Q: Which surface of phosphoribosylformylglycinamidine synthase subunit PurS does this nanobody cover?

The target sequence is: MARVVVDVMLKPEILDPQGQAVQRALPRLGFEGISDVRQGKRFELEVEGPVDAAALARIHELAETFLANTVIEDFTVRVQDADGSERPAGDGSPHGGNTGNATSEGAVA

The starting nanobody is: EVQLVESGGGLVQPGRSLTLSCAASGFIDDSYFMGWYRQAPGKQRELVAAIFFNITFYADSVKGRFTISRDNAKNSIYLQMNSLRPEDTALYYCARVEPERGIYNPSYWGQGTQVTVSS

In silico complex, binder last:
């Protein structure tokens, strides 16, 4: 099983009252220089089989359709490697980017 | 329209296992977002596990103990629950989420099946 992480955040123009409440409390607790606080949701998805371009397209569909309210939220997709590190795999944009995904990427060491 | 019917609930001791089943009256396939939700007394209903194609999701409280699966030939989804704890006691619902509703507001619900974990 491979793991893919989807983070969902309110769009920048949408007010985040919980984040603002935290931000407003910070100076009274002695923390200075924090100009903004925003909260989000993290979904850790288990994927059976390889995380290829088709799997990522399916995950973007899942995130866009079921995990995020795309009227008020954005999402990002990252693939989690075996060592727990995460690498980008797209965002809430339908950008096709390179349709010719490099054929050697999965095979090159 | 689809009707969902859960079964397999019961009274079990802590540490034991149960398998819940959910039979759909209509055709379902991989393209339907299906999930198991539960509601403990005095609490709000929560998502436990979900399946969409070959992608699964689990609530943190059940990771490693529960497994969701789908059998399209039987129009069914399942929840294998291992290492049951008293805090897993709840009414368990099968649900289907339509695209415009999101995971917090499923469109179709079963009647629920009770799981009670008690010594």
């Amino acid at each position: 099983m491979a793991r893919v992480v989807v983070d969902v955040m309110l769009k920048p123009e949408i007010l985040d009252p919980q984040g603002q409440a935290v931000q407003r409390a910070l100076p009274r607790l002695g923390f200075e220089g924090i100009s903004d606080v925003r909260q989000g949701k993290r979904f850790e998805l288990e994927v059976e089989g390889p995380v290829d371009a088709a799997a990522l397209a399916r995950i973007h569909e899942l995130a866009e359709t079921f995990l995020a309210n795309t009227v008020i939220e954005d999402f990002t997709v990252r693939v989690q490697d075996a060592d727990g590190s995460e690498r980008p795999a797209g965002d809430g944009s339908p950008h096709g980017g390179n349709t010719g995904n490099a054929t050697s990427e999965g095979a090159v060491a | 329209e689809v009707q969902l019917v859960e079964s397999g609930g019961g009274l079990v001791q802590p540490g034991r296992s149960l398998t819940l089943s959910c039979a759909a009256s209509g055709f379902i396939d991989d393209s339907y977002f299906m999930g198991w939700y539960r509601q403990a007394p005095g609490k709000q209903r929560e998502l436990v596990a979900a399946i969409f194609f070959n992608i699964t999701f689990y609530a943190d409280s059940v990771k490693g103990r529960f497994t969701i699966s789908r059998d399209n030939a039987k129009n069914s989804i399942y929840l294998q629950m291992n290492s049951l704890r008293p805090e897993d006691t709840a009414l368990y619902y099968c649900a289907r989420v339509e695209p415009e509703r999101g995971i917090y507001n499923p469109s179709y619900w079963g009647q629920g099946t009770q799981v009670t974990v008690s010594s």

A: It covers a strand and a neighboring helix. CDR2 pairs with the target backbone at Glu46 and Glu48, while the CDRs together cover a hydrophobic patch that includes the target's Phe43, Leu45, Leu62 and Phe66. All structures and outcomes here are computed, with no experiment behind them. Numbering is sequential along each chain, not by an antibody scheme.

Q: The binder's Asn54 hydrogen-bonds to the backbone of target Glu48 through both its backbone and its side chain. What does N54D do?

A: It scores far below the start, and no reliable pose emerges. Aspartate cannot donate the side-chain hydrogen bond, and its charge is probably unwelcome beside Glu48.

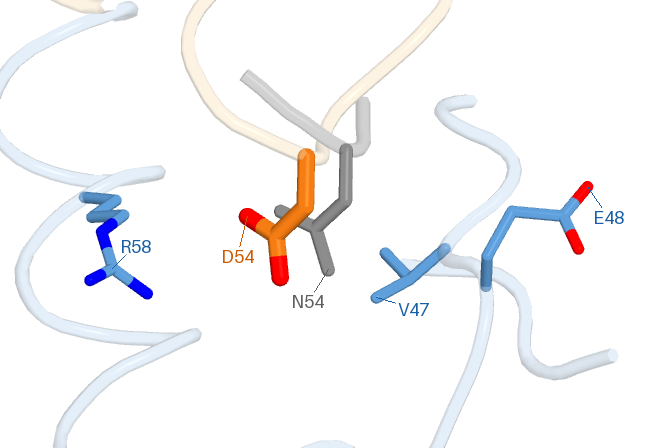
N54D is shown with the old side chain gray, the new one orange, and target Val47, Glu48 and Arg58 blue. These views use one predicted model apiece and draw its polar contacts as dashes; a bond that most other predictions lack is treated as absent in the text.

Q: What about T56K, where threonine pairs with the backbone of target Glu46?

A: It comes out ahead in the prediction and is carried forward. Lysine keeps that pairing and lies against target Glu48, forming a salt bridge. This likely outweighs the contacts lost between binder Phe52 and target Arg58, and between binder Ile55 and target Leu62.

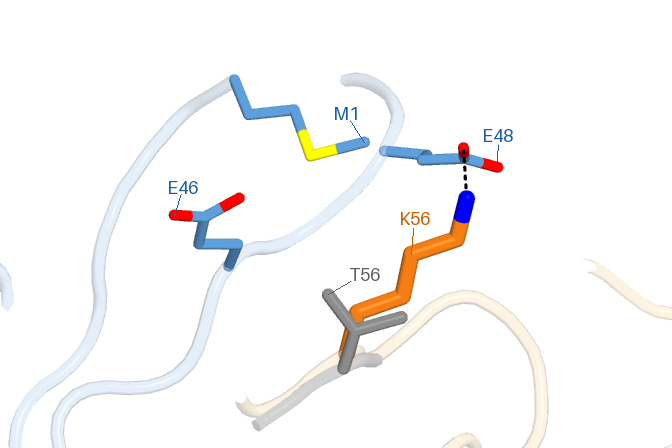
T56K is shown with target Met1, Glu46 and Glu48.

Q: I55Y/K56R replaces that lysine and an isoleucine nestled against target Leu45, Arg58 and Ile59. How does it fare?

A: It falls far behind the best design so far in the prediction, with no dependable placement. Tyrosine may be too bulky for the site, though the arginine's effect cannot be separated.

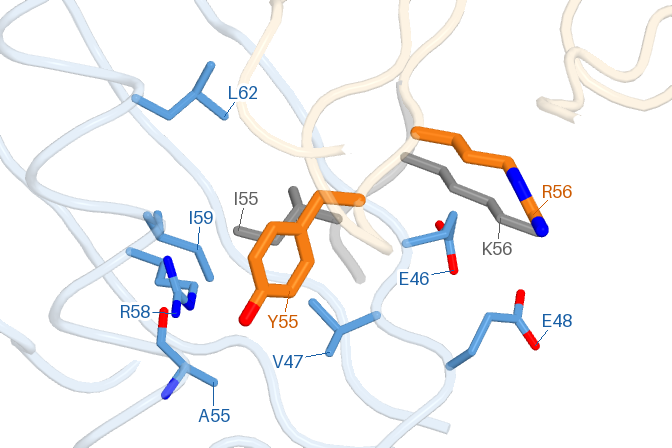
I55Y/K56R is shown with target residues including Glu46, Glu48, Arg58 and Ile59.

Q: And I55L/Y58D, which changes the same isoleucine and a tyrosine resting on target Glu46?

A: The calculation strongly disfavors it and settles on no clear pose. Leucine's different branching may fit poorly, or the aspartate may repel Glu46.

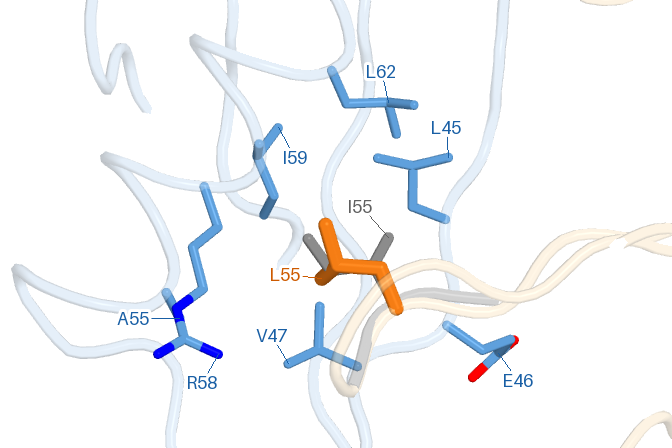
I55L is shown with target residues including Leu45, Arg58, Ile59 and Leu62.

Q: The binder's Phe52 lies against target Glu61, Leu62 and Phe66. What happens with F52D?

A: It is predicted to impair binding severely, and its contacts are uncertain. The likely cost is trading a ring that covers hydrophobic surface for a negative charge near Glu61.

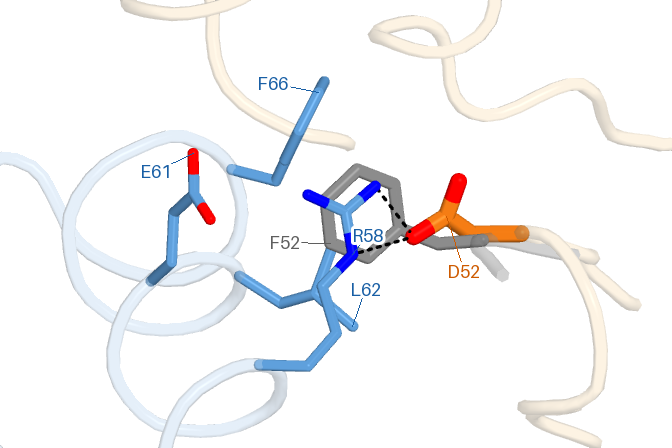
F52D is shown with target Arg58, Glu61, Leu62 and Phe66.

Q: N54G/V97S alters the asparagine bonded to target Glu48 and a valine touching target Phe66. Where does it stand?

A: It scores below the best design so far. Glycine keeps the backbone pairing but loses the side-chain hydrogen bond, while serine still meets Phe66 with less nonpolar surface. Either could explain the drop.

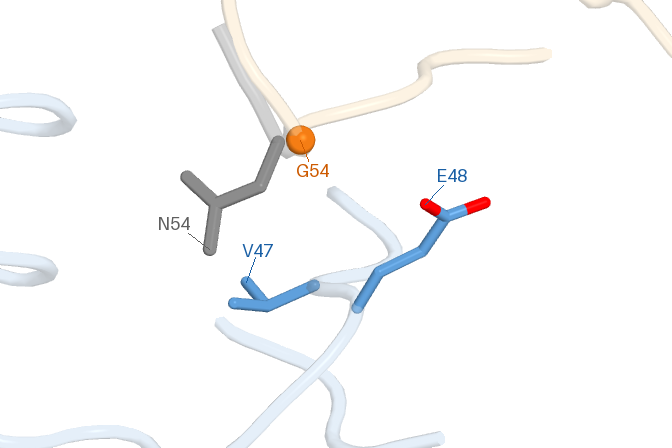
N54G is shown with target Val47 and Glu48.

Q: What about F33V/V97W? Both original residues touch target Phe66, and the phenylalanine also reaches target Leu62.

A: This mutant is disfavored by the calculation. Both replacements keep those partners, but binder Phe52 loses contact with Phe66. Redistributing bulk around that ring may disturb the neighboring packing.

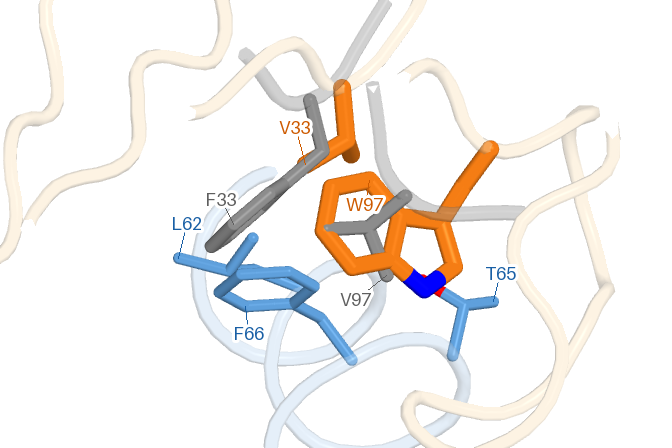
F33V/V97W is shown with target Leu62, Thr65 and Phe66.

Q: F33L/Y104E changes that same phenylalanine and a tyrosine that grazes target Lys41 and Phe43. What is the result?

A: It is predicted to improve binding, and both substitutions are kept. Leucine still touches target Leu62 and Phe66, glutamate only brushes Lys41, and binder Ile103 stops packing against Phe66. These contacts do not explain the gain.

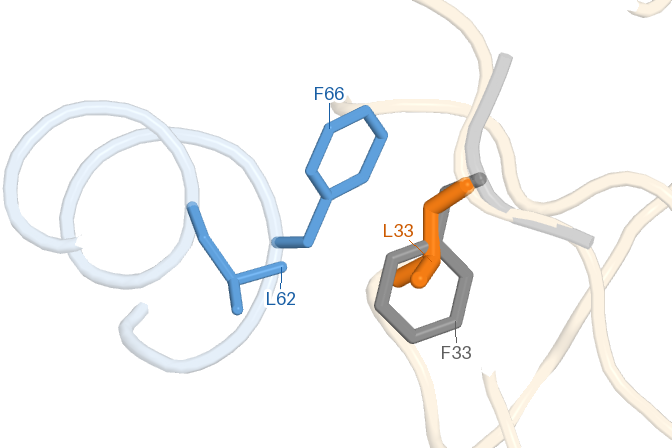
F33L is shown with target Leu62 and Phe66.

Q: How does F52S/K56V do, replacing the ring on the target helix and the lysine paired with target Glu48?

A: It comes out behind in the prediction. Serine hardly reaches target Leu62. Valine keeps the backbone bond to target Glu46 and leans on that residue, but offers no salt bridge. Lost packing and lost charge pairing may both contribute.

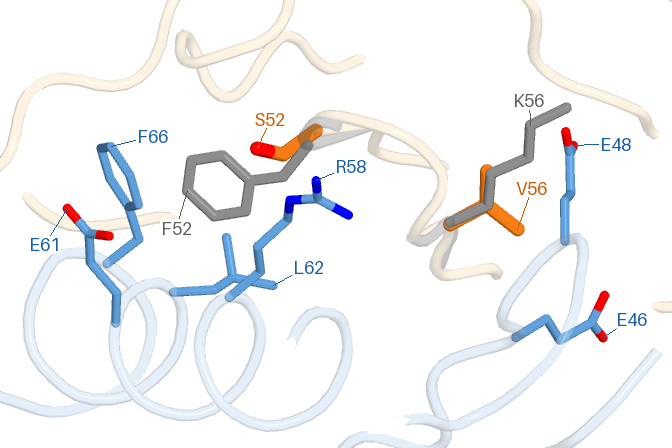
F52S/K56V is shown with target residues including Glu46, Glu48, Leu62 and Phe66.

Q: N54D/I103L changes the asparagine at target Glu48 and an isoleucine that touches target Phe43 and Leu67 and bonds to the backbone of Phe66. What follows?

A: The pair scores below the best design so far. Aspartate keeps the backbone pairing and gains a salt bridge to target Arg58, but loses the side-chain bond to Glu48. Leucine keeps the packing without the bond to Phe66. The salt bridge apparently fails to offset the losses.

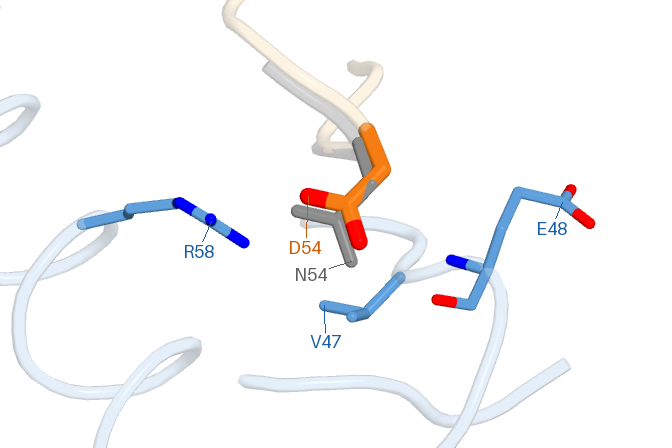
N54D is shown with target Val47, Glu48 and Arg58.

Q: The binder's Phe53 rests on target Arg58. Does F53Y matter?

A: It scores about level and is not kept. Tyrosine makes the same contact, so its hydroxyl seems to add little.

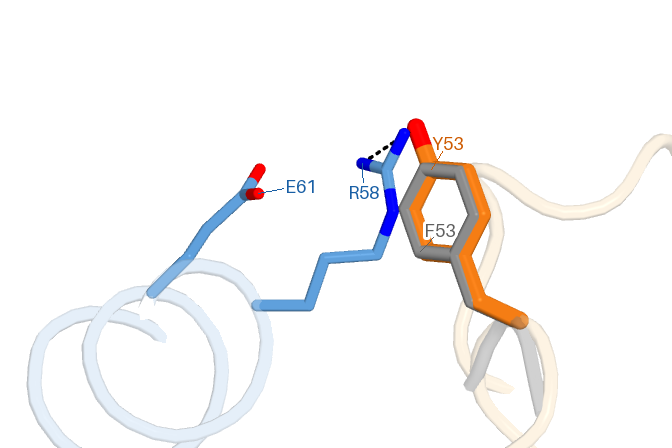
F53Y is shown with target Arg58 and Glu61.

Q: In L33F/P99Y, the leucine touches target Leu62 and Phe66, and the proline touches target Thr65 and Phe66. How does the mutant compare?

A: It is heavily disfavored by the calculation. Phenylalanine keeps the leucine's partners, while tyrosine holds only Thr65. Since earlier designs accommodate Phe33, suspicion falls on losing proline's Phe66 contact and loop rigidity, although that substitution is not isolated.

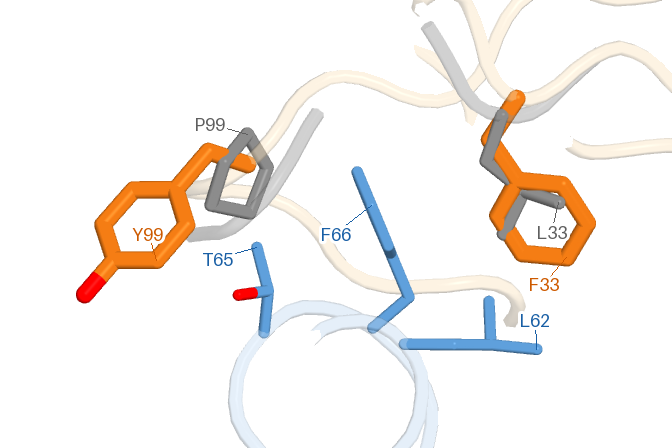
L33F/P99Y is shown with target Leu62, Thr65 and Phe66.

Q: What of F52W/I103L, at the ring on the target helix and the isoleucine on target Phe43 and Leu67?

A: The prediction is essentially unchanged, so neither is adopted. Tryptophan adds target Arg58 to the old ring's contacts, while leucine keeps only Phe43. Nearby binder residues gain some contacts and lose others, so the effects may cancel.

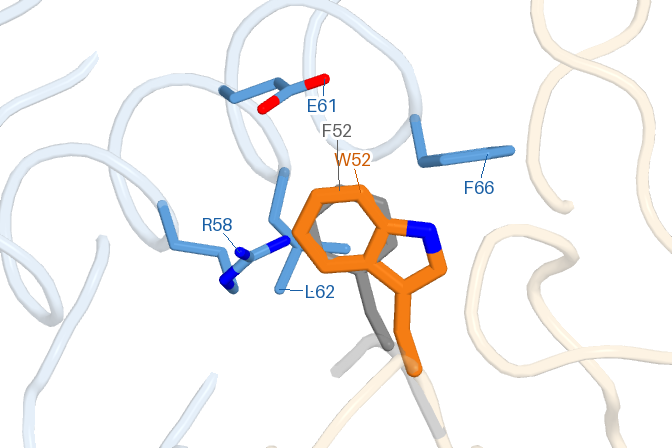
F52W is shown with target Arg58, Glu61, Leu62 and Phe66.

Q: And F52A/I55E, changing that ring along with the isoleucine against target Leu45, Arg58 and Ile59?

A: It scores far below the best design so far, without a trustworthy pose. Alanine probably leaves the helix poorly covered, while glutamate would bring charge into a largely hydrophobic site.

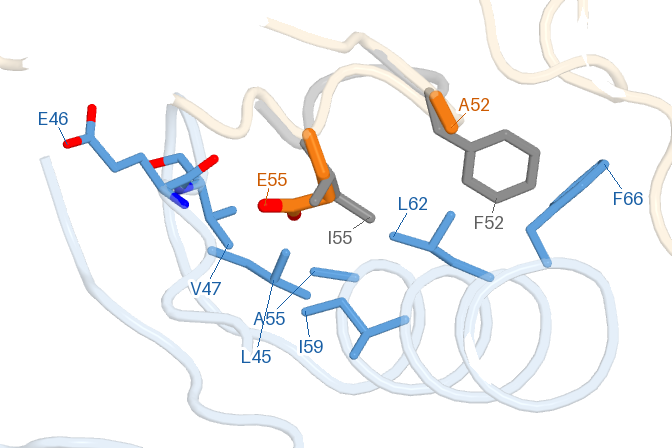
F52A/I55E is laid onto the earlier design's pose, with target residues including Leu45, Ile59, Leu62 and Phe66.

Q: F57I/I103L replaces two residues touching target Phe43, with the first also on Leu45 and the second on Leu67. What changes?

A: The calculation finds little difference, and the best design so far stays. Binder Ile57 retains only Leu45, and Leu103 keeps its packing but lacks the backbone bond to target Phe66. Both positions appear to tolerate other hydrophobic side chains.

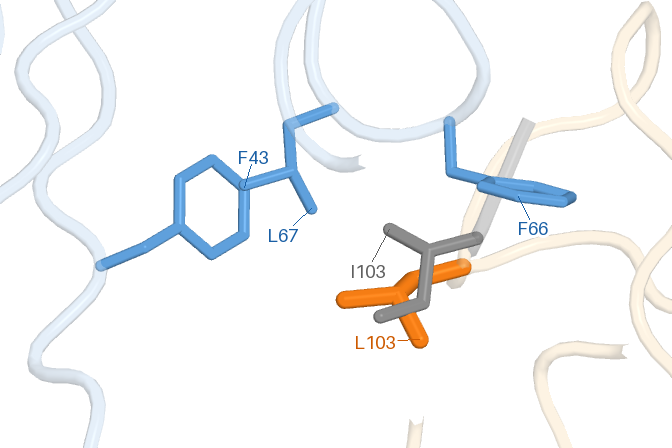
I103L is shown with target Phe43, Phe66 and Leu67.

Q: The binder's Glu100 has no steady target contact, and its Glu104 only skims target Lys41. What does E100Y/E104Y do?

A: It scores above the best design so far and takes its place. Tyr100 lies against target Thr65 and forms a backbone hydrogen bond with it, while the restored Tyr104 meets target Phe43. The added contacts may help, as may removing negative charges near an acidic surface.

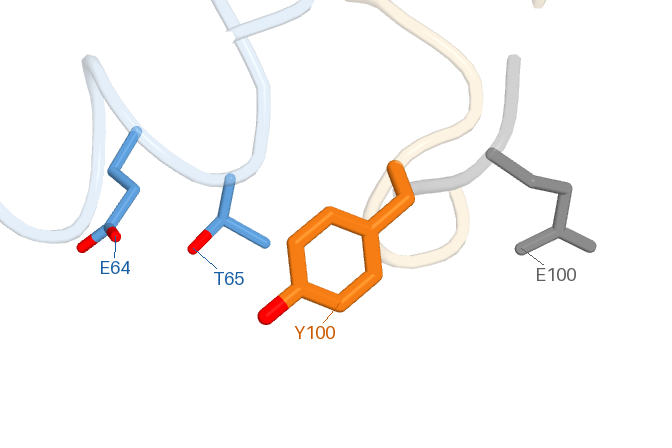
E100Y is shown with target Glu64 and Thr65.

Q: How about L33R/Y100S, replacing the leucine on target Leu62 and Phe66 and the tyrosine on target Thr65?

A: Binding is predicted to be greatly impaired, and no pose is convincing. Arginine probably suits the hydrophobic patch poorly, and serine would give up the ring's packing.

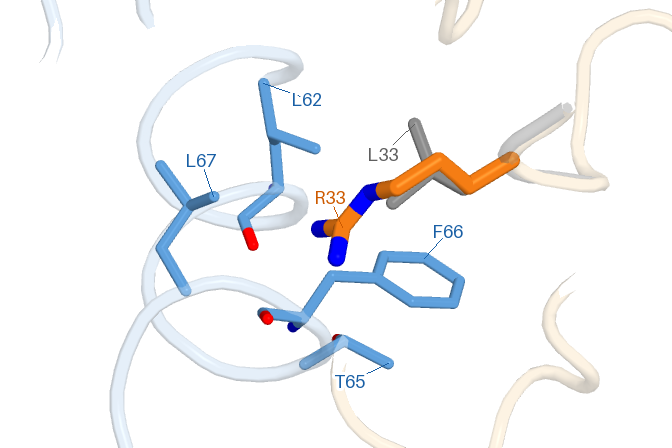
L33R is laid onto the earlier design's pose, with target Leu62, Thr65, Phe66 and Leu67.

Q: With binder Phe53 still on target Arg58, what does F53Y do in this background?

A: It again comes out about even in the prediction and is left out. The Arg58 contact persists, suggesting that either ring serves.

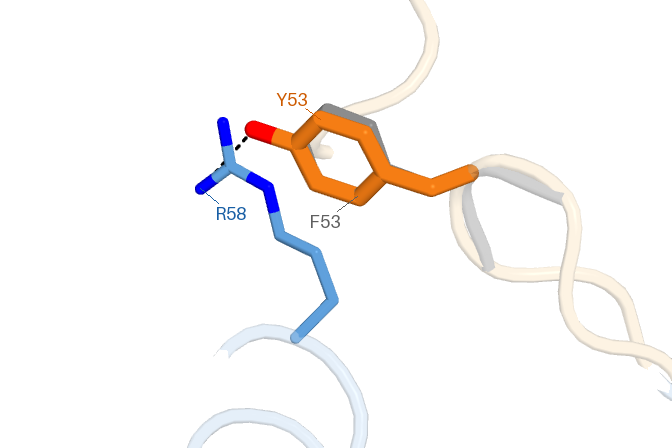
F53Y is shown with target Arg58.

Q: Which design is best overall?

A: The one carrying F33L/T56K/E100Y, with position 104 back to tyrosine. It scores far above the start, and its predicted interface is moderately confident.

Its sequence is: EVQLVESGGGLVQPGRSLTLSCAASGFIDDSYLMGWYRQAPGKQRELVAAIFFNIKFYADSVKGRFTISRDNAKNSIYLQMNSLRPEDTALYYCARVEPYRGIYNPSYWGQGTQVTVSS

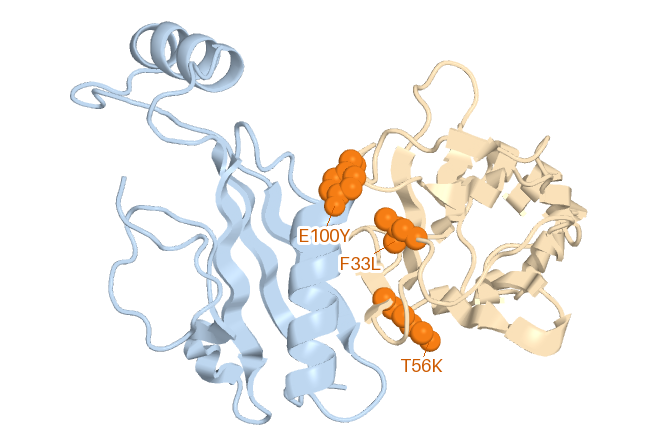
The whole complex is shown with the target pale blue, the binder pale orange, and side chains that differ from the start as orange spheres.

Q: What does this target want from a binder?

A: The predictions favor hydrophobic cover beside a paired strand. Binder Leu33, Phe52, Val97 and Pro99 surround target Phe66, while Ile55 fits between strand and helix. Position 52 appears to need a large ring, and every mutant replacing Ile55 scores far lower, though each carries a second substitution.

Along the strand, the predictions favor binder Asn54 as a hydrogen-bond donor and Lys56 as a positive partner for target Glu48. At the rim, they favor tyrosines at binder positions 100 and 104, taken together. There is some latitude for either phenylalanine or tyrosine at 53 and for other hydrophobic residues at 57 and 103.

They disfavor small or charged residues at 52 and aspartate at 54. Paired substitutions also caution against charge at binder positions 33 and 55, an acid at 58, and replacing Pro99.